Design review of a minibinder against tetratricopeptide repeat protein 33

The starting design was a helical, 63-residue minibinder set against tetratricopeptide repeat protein 33 isoform X2 from Pentapetalae.

Target sequence: MKMTWKKNAGDSKNKTRKRPISFNPNLPFEDLNSSSDTNTTAAKMKEGESRGNDDVSKKGTTSSDEEDEKRRNLAQDFEAQGNRLAEEAKYREALGKWESAITLMPERAILHEQKAQVLLELGEAWNALKAATRATELEPRWAEAWVTLGRAQLNYGEPDCAIESFDKALALKVFNLSLL

Starting binder: SKLSEREKRLYLEIIKAKPEIAKEIEDVMAIEDKEERKKEFRKIMRENRGVDPAVMERFLSSS

The two are predicted to dock like this:
Amino acid sequence: MKMTWKKNAGDSKNKTRKRPISFNPNLPFEDLNSSSDTNTTAAKMKEGESRGNDDVSKKGTTSSDEEDEKRRNLAQDFEAQGNRLAEEAKYREALGKWESAITLMPERAILHEQKAQVLLELGEAWNALKAATRATELEPRWAEAWVTLGRAQLNYGEPDCAIESFDKALALKVFNLSLL
Amino acid sequence: SKLSEREKRLYLEIIKAKPEIAKEIEDVMAIEDKEERKKEFRKIMRENRGVDPAVMERFLSSS
Repeated sequence: MKMTWKKNAGDSKNKTRKRPISFNPNLPFEDLNSSSDTNTTAAKMKEGESRGNDDVSKKGTTSSDEEDEKRRNLAQDFEAQGNRLAEEAKYREALGKWESAITLMPERAILHEQKAQVLLELGEAWNALKAATRATELEPRWAEAWVTLGRAQLNYGEPDCAIESFDKALALKVFNLSLL
Repeated sequence: SKLSEREKRLYLEIIKAKPEIAKEIEDVMAIEDKEERKKEFRKIMRENRGVDPAVMERFLSSS
């Protein structure tokens, strides 16, 4: 699946993007609602009834669960802002929003992969390599992360490693298709 | 230190995508020492801000 905010195989850098968002739908956060209207009240059912941690807590377990939900929602908002900014080719601003999201949810692989792609557009191959590496560490079965790592390795100047990363991505795509 | 067939194909796809650096890439392909070849390739990539993602797409689609 191709990133829609990114220019297609750059024939012209003014080419308009067709789709606002076209990310791999198999990412862990793809299970979350797109939640444009949600204040997550629907997920709030009755979890306010303590979680039964009797021997430890600063204030109570329900307060911790609510803070986790607020943190997750805020991170998703920053991610959406970054995605929109990247679609507008405001790459430095997009990076800033994704960094805010990463501060809140550092294990969300899509943020690191999106950051790597924008860094490649900016010609910052070393920084893209670091971000793409993190994405493959977080989601080693995600083929697109390996494609992005291979691109970063190639642009940094490591063609042997790039070929290995591309071959990993191909093997993952073949395996995924065989599950049908 | 000899270029593998896959490395050679990758360099050729780069030349197709960016003909203006073809001479530099050809010079890199002629370097026998692998570490020196990589050092020179890295310099070319830095000076040109890498290559278009279409290189990867063509490399992956051509066997």

The binder's first helix lay against target L154 and I163, with a salt bridge to D167. Its third helix covered the target stretch from L154 to D160, the following loop made a backbone hydrogen bond to target N155, and its fourth helix rested on target R151, I163, F166 and L170. All structures and binding changes here were computed rather than measured, reflecting how a structure prediction model rated each mutant's interface.

Mutant 1. R42Q replaced a third-helix arginine that lay against target Y156 and G157. Predicted affinity was essentially unchanged, and the starting design remained the current lead. The pose shifted and glutamine kept only the G157 contact, suggesting that the positive charge was dispensable here.

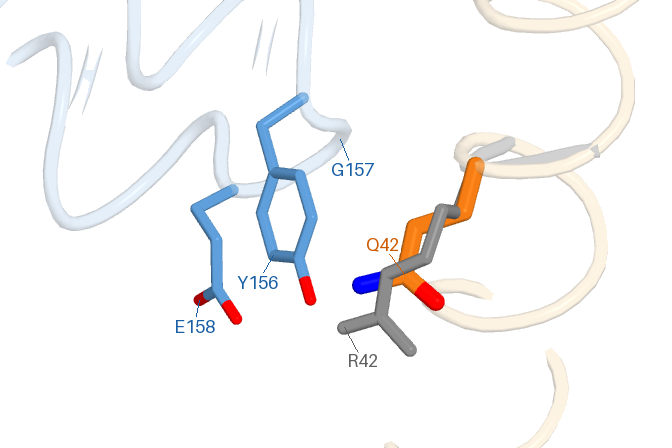
R42Q beside target Y156, G157 and E158, with the old side chain gray, the new one orange and target residues blue. Each close-up shows one of several predicted models, with close polar atoms joined by dashes; the text follows the consensus of the predictions, so the two can differ.

Mutant 2. R6M changed the first-helix arginine that touched target I163 and formed the salt bridge to D167. It scored far below the current lead. Methionine still reached I163 but could not pair with the aspartate, which probably accounted for the drop.

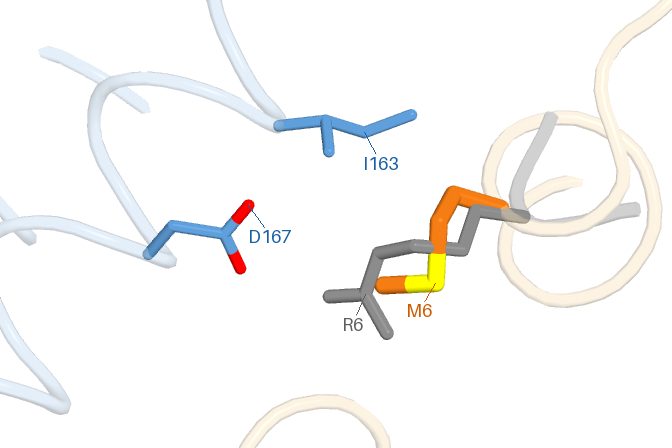
R6M with target I163 and D167.

Mutant 3. R42F+A54Y put aromatic rings in place of the arginine on target Y156 and G157 and a fourth-helix alanine with no lasting target contact. The pair underperformed badly in silico. The binder could not be placed reliably, and neither edit could be singled out as the cause.

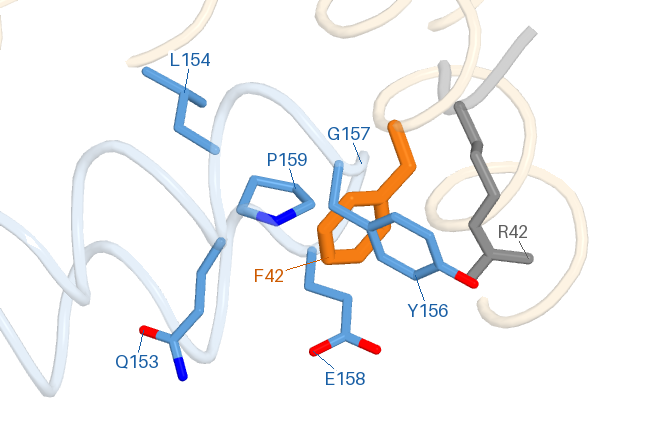
R42F laid onto the earlier pose, near target Y156, G157 and E158.

Mutant 4. A30K added a charge to the second helix, where alanine sat away from the target. This was a poorer predicted binder. Lysine found no steady partner on the target either, so the contacts did not explain the decline.

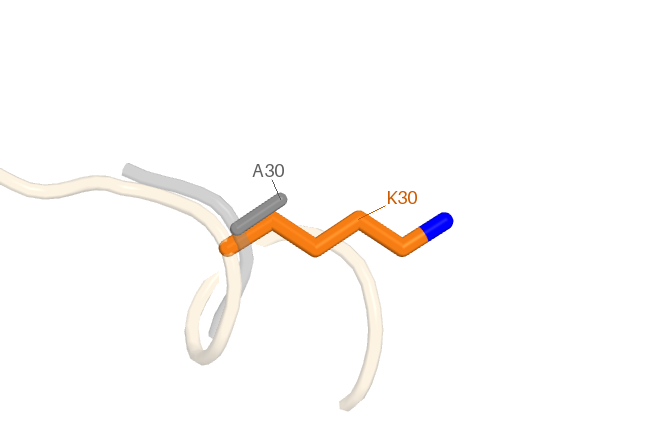
A30K, with no target residue close enough to draw.

Mutant 5. K34R+A54R changed the third-helix lysine paired with target D160, along with the non-contacting alanine in the fourth helix. Predicted affinity was lower. Binder R34 kept the salt bridge and R54 stayed unengaged, while the pose shifted; the responsible edit remained unclear.

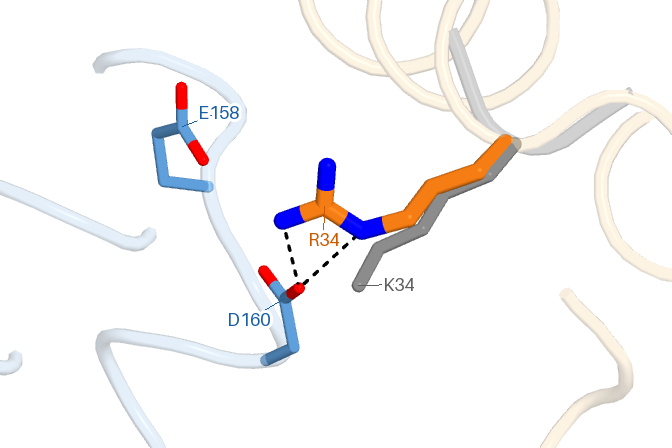
K34R near target E158 and D160, with the old binder laid onto the new pose.

Mutant 6. L60M exchanged a fourth-helix leucine resting on target F166 and L170. It outperformed the starting design in silico and became the current lead. Methionine retained those contacts and added target V147, so its longer, flexible chain plausibly fitted this hydrophobic patch better. Binder E7 also no longer sat close to the like-charged target D160.

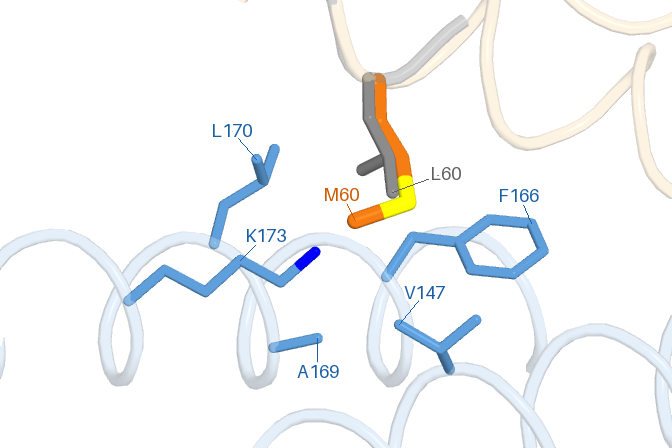
L60M among target V147, F166 and L170.

Mutant 7. S61A+S63Q replaced a fourth-helix serine without steady target contact and the terminal serine, which grazed target L170. The mutant scored above the current lead, and both edits were carried forward. Binder Q63 now packed against L170, while A61 stayed off the target. Extra packing or alanine's preference for helices could have helped, but neither edit was tested alone.

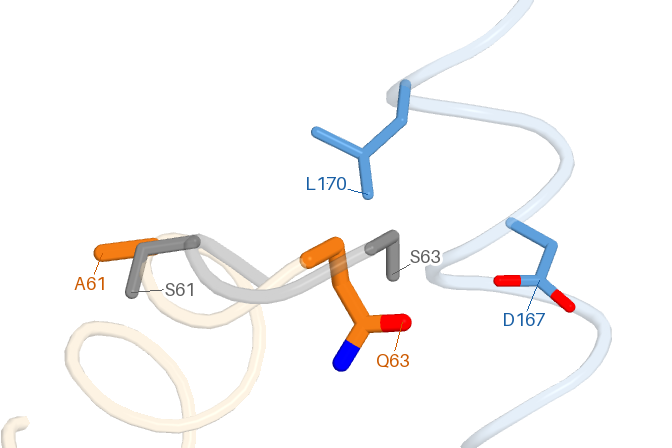
S61A+S63Q with target D167 and L170.

Mutant 8. F41L altered the third-helix phenylalanine spanning target L154, G157 and P159. Predicted affinity was much lower. Leucine no longer reached L154, and binder R42 lost its contact with target G157. The broad ring seemed necessary to cover the junction between the target's helix and loop.

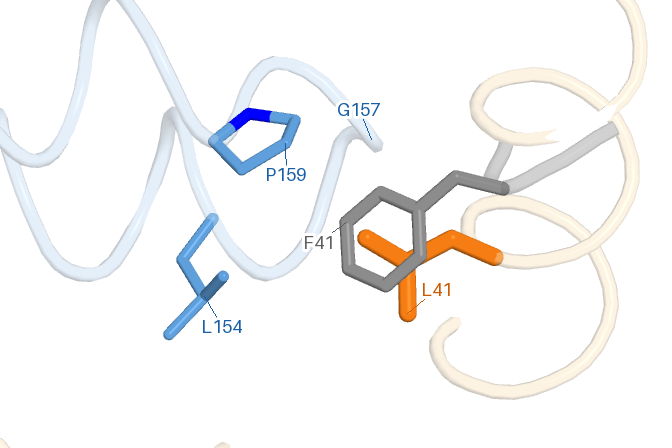
F41L against target L154, G157 and P159.

Mutant 9. L10F enlarged a first-helix leucine nestled among target L154, P159 and I163. The result was a far poorer predicted binder. No dependable pose emerged; the rigid ring may have been too bulky for the space that leucine filled.

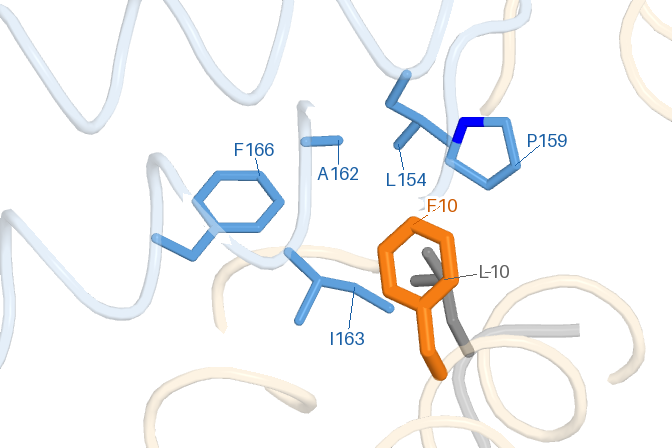
L10F among target L154, P159, I163 and F166.

Mutant 10. L10K put lysine at the same site, where leucine met target L154, P159 and I163. It scored far below the current lead. Placement was again uncertain, and burying a charge among nonpolar groups would likely be costly. Together with L10F, this suggested a need for both leucine's shape and its hydrophobicity.

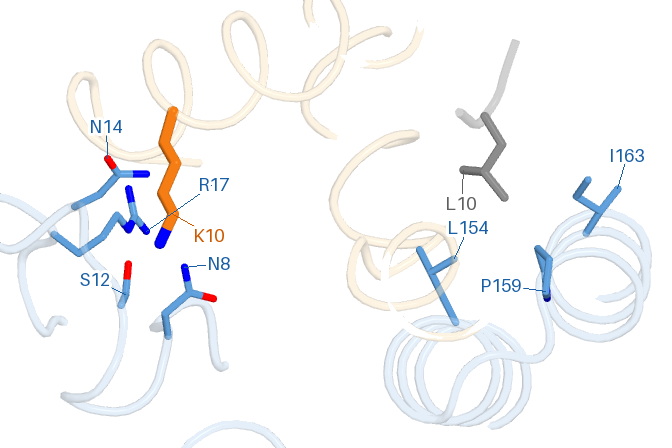
L10K laid onto the earlier pose, near target L154, P159 and I163.

Mutant 11. D52Y replaced an aspartate in the loop before the fourth helix that had no regular target contact. It strongly underperformed in silico. Tyrosine gained no steady contact, and neighbouring binder P53 came away from target R151. The aspartate may have shaped the loop or capped the helix, as aspartates often do.

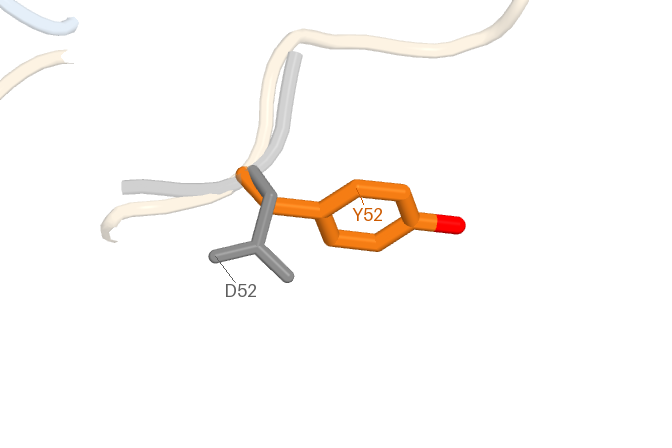
D52Y with the old binder laid onto the new pose and no target residue near enough to draw.

Mutant 12. R6Y+R49G removed the arginine on target I163 and D167 and a loop arginine hydrogen-bonded to the backbone of target L122. Predicted affinity was far lower. Tyrosine kept I163 without the salt bridge, and glycine made no lasting contact. The lost charge pair echoed R6M, although either edit could have contributed.

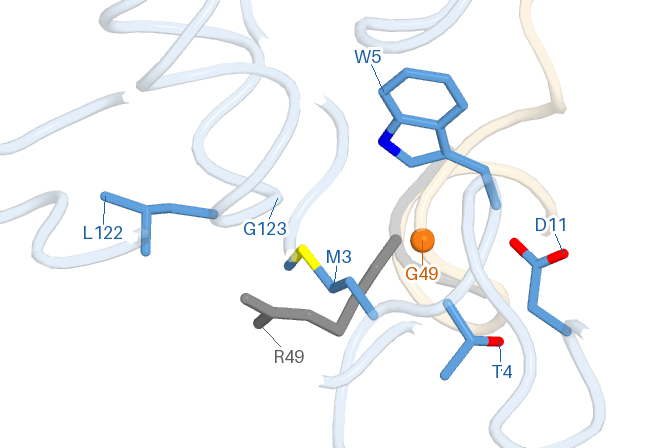
R49G near target W5, L122 and G123.

Mutant 13. R49G+M60L removed the arginine bonded to target L122 and reverted the methionine lying on target V147, F166 and L170. It scored below the current lead. In a shifted pose, glycine just brushed target W5 and leucine held only F166. This agreed with the earlier preference for methionine, though the share due to R49G stayed unresolved.

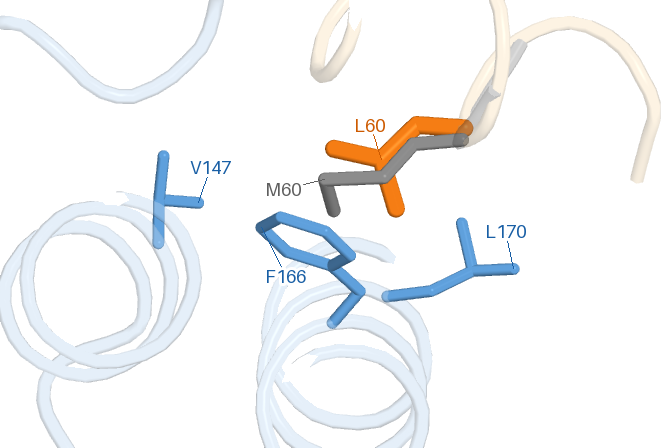
M60L with target V147, F166 and L170, the old binder laid onto the new pose.

Mutant 14. M56A shortened a fourth-helix methionine that touched target V147, R151 and F166. It was a better predicted binder and became the current lead. Alanine kept R151 and F166 but gave up V147, and binder E7 again approached target D160. These contacts did not explain the gain; relief of crowding beside binder M60 was one possibility.

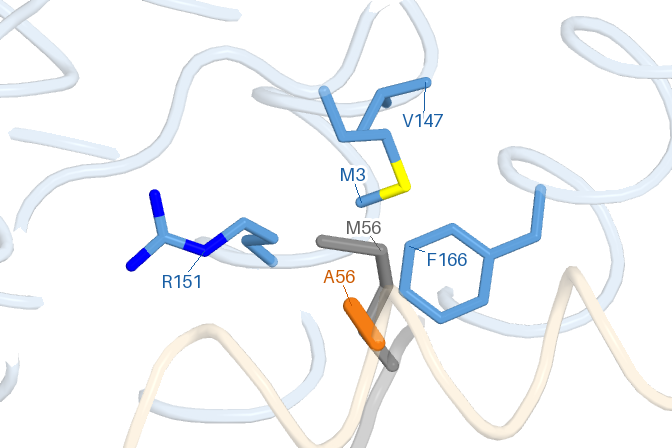
M56A with target M3, V147, R151 and F166.

Mutant 15. M60P substituted proline for the fourth-helix methionine on target V147, F166 and L170. It underperformed in silico by a wide margin. The binding pose was uncertain. Proline lacks a backbone amide hydrogen and probably distorted the helix, besides removing methionine's reach.

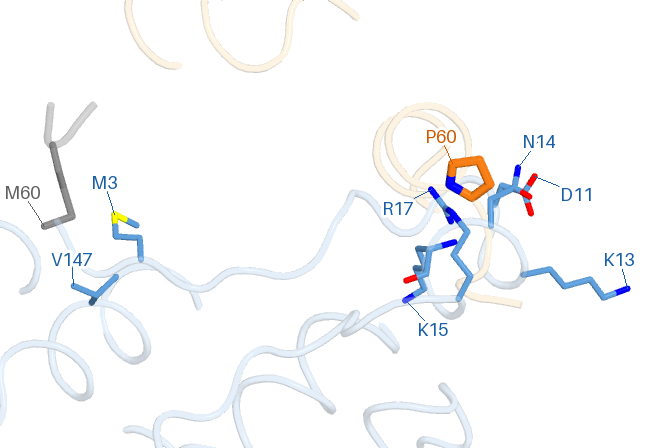
M60P laid onto the earlier pose, near target M3, R17 and V147.

Mutant 16. R6D+E57D reversed the charge of the arginine on target I163 and D167 and shortened a fourth-helix glutamate that skimmed target M3. It was a much poorer predicted binder. No reliable pose was found. Repulsion from D167 was plausible, and every mutant lacking binder R6 had fared badly, but the effect of E57D was not isolated.

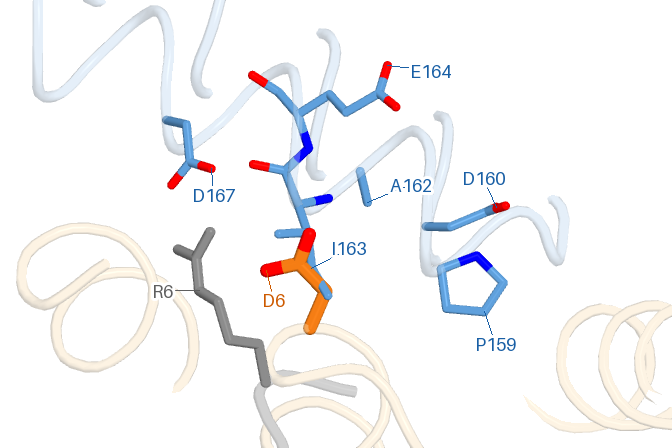
R6D laid onto the earlier pose, near target D160, I163, E164 and D167.

The best design overall was mutant 14, carrying M56A+L60M+S61A+S63Q. Its predicted affinity was far higher than that of the starting design, and its interface was modelled with confidence.

Final binder: SKLSEREKRLYLEIIKAKPEIAKEIEDVMAIEDKEERKKEFRKIMRENRGVDPAVAERFMASQ

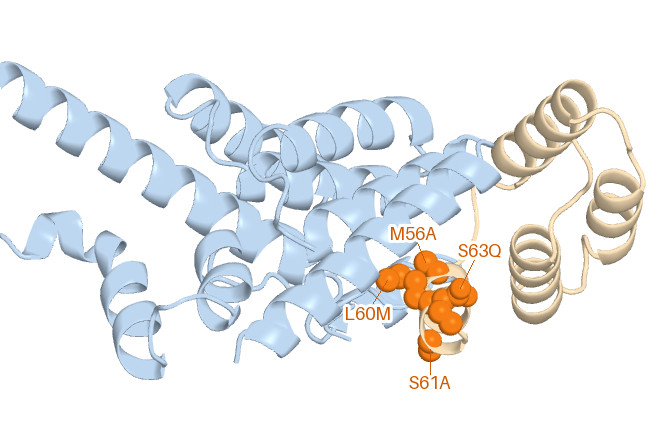
The final complex, with the target pale blue, the binder pale orange and side chains that differ from the start as orange spheres.

The predictions favored hydrophobic coverage of target L154, P159, I163 and F166 by side chains of particular sizes: leucine at binder position 10 and phenylalanine at 41, accompanied by the untested F59. On the binder's fourth helix, they preferred methionine at 60, reaching target V147, F166 and L170, and a small alanine at 56. Binder A61 and Q63 were favored as a pair.

Around this patch, the predictions favored positive charge facing the target's acids, most clearly binder R6 against D167. In the final model, binder K34 also paired with target D160, binder K38 and R42 with target E158, and binder R49 bonded to the target backbone, though none was shown to be essential. The changes to avoid, as modelled, were removing binder R6, adding a ring or a charge at 10, shrinking F41, placing proline at 60 and swapping the loop's D52 for tyrosine.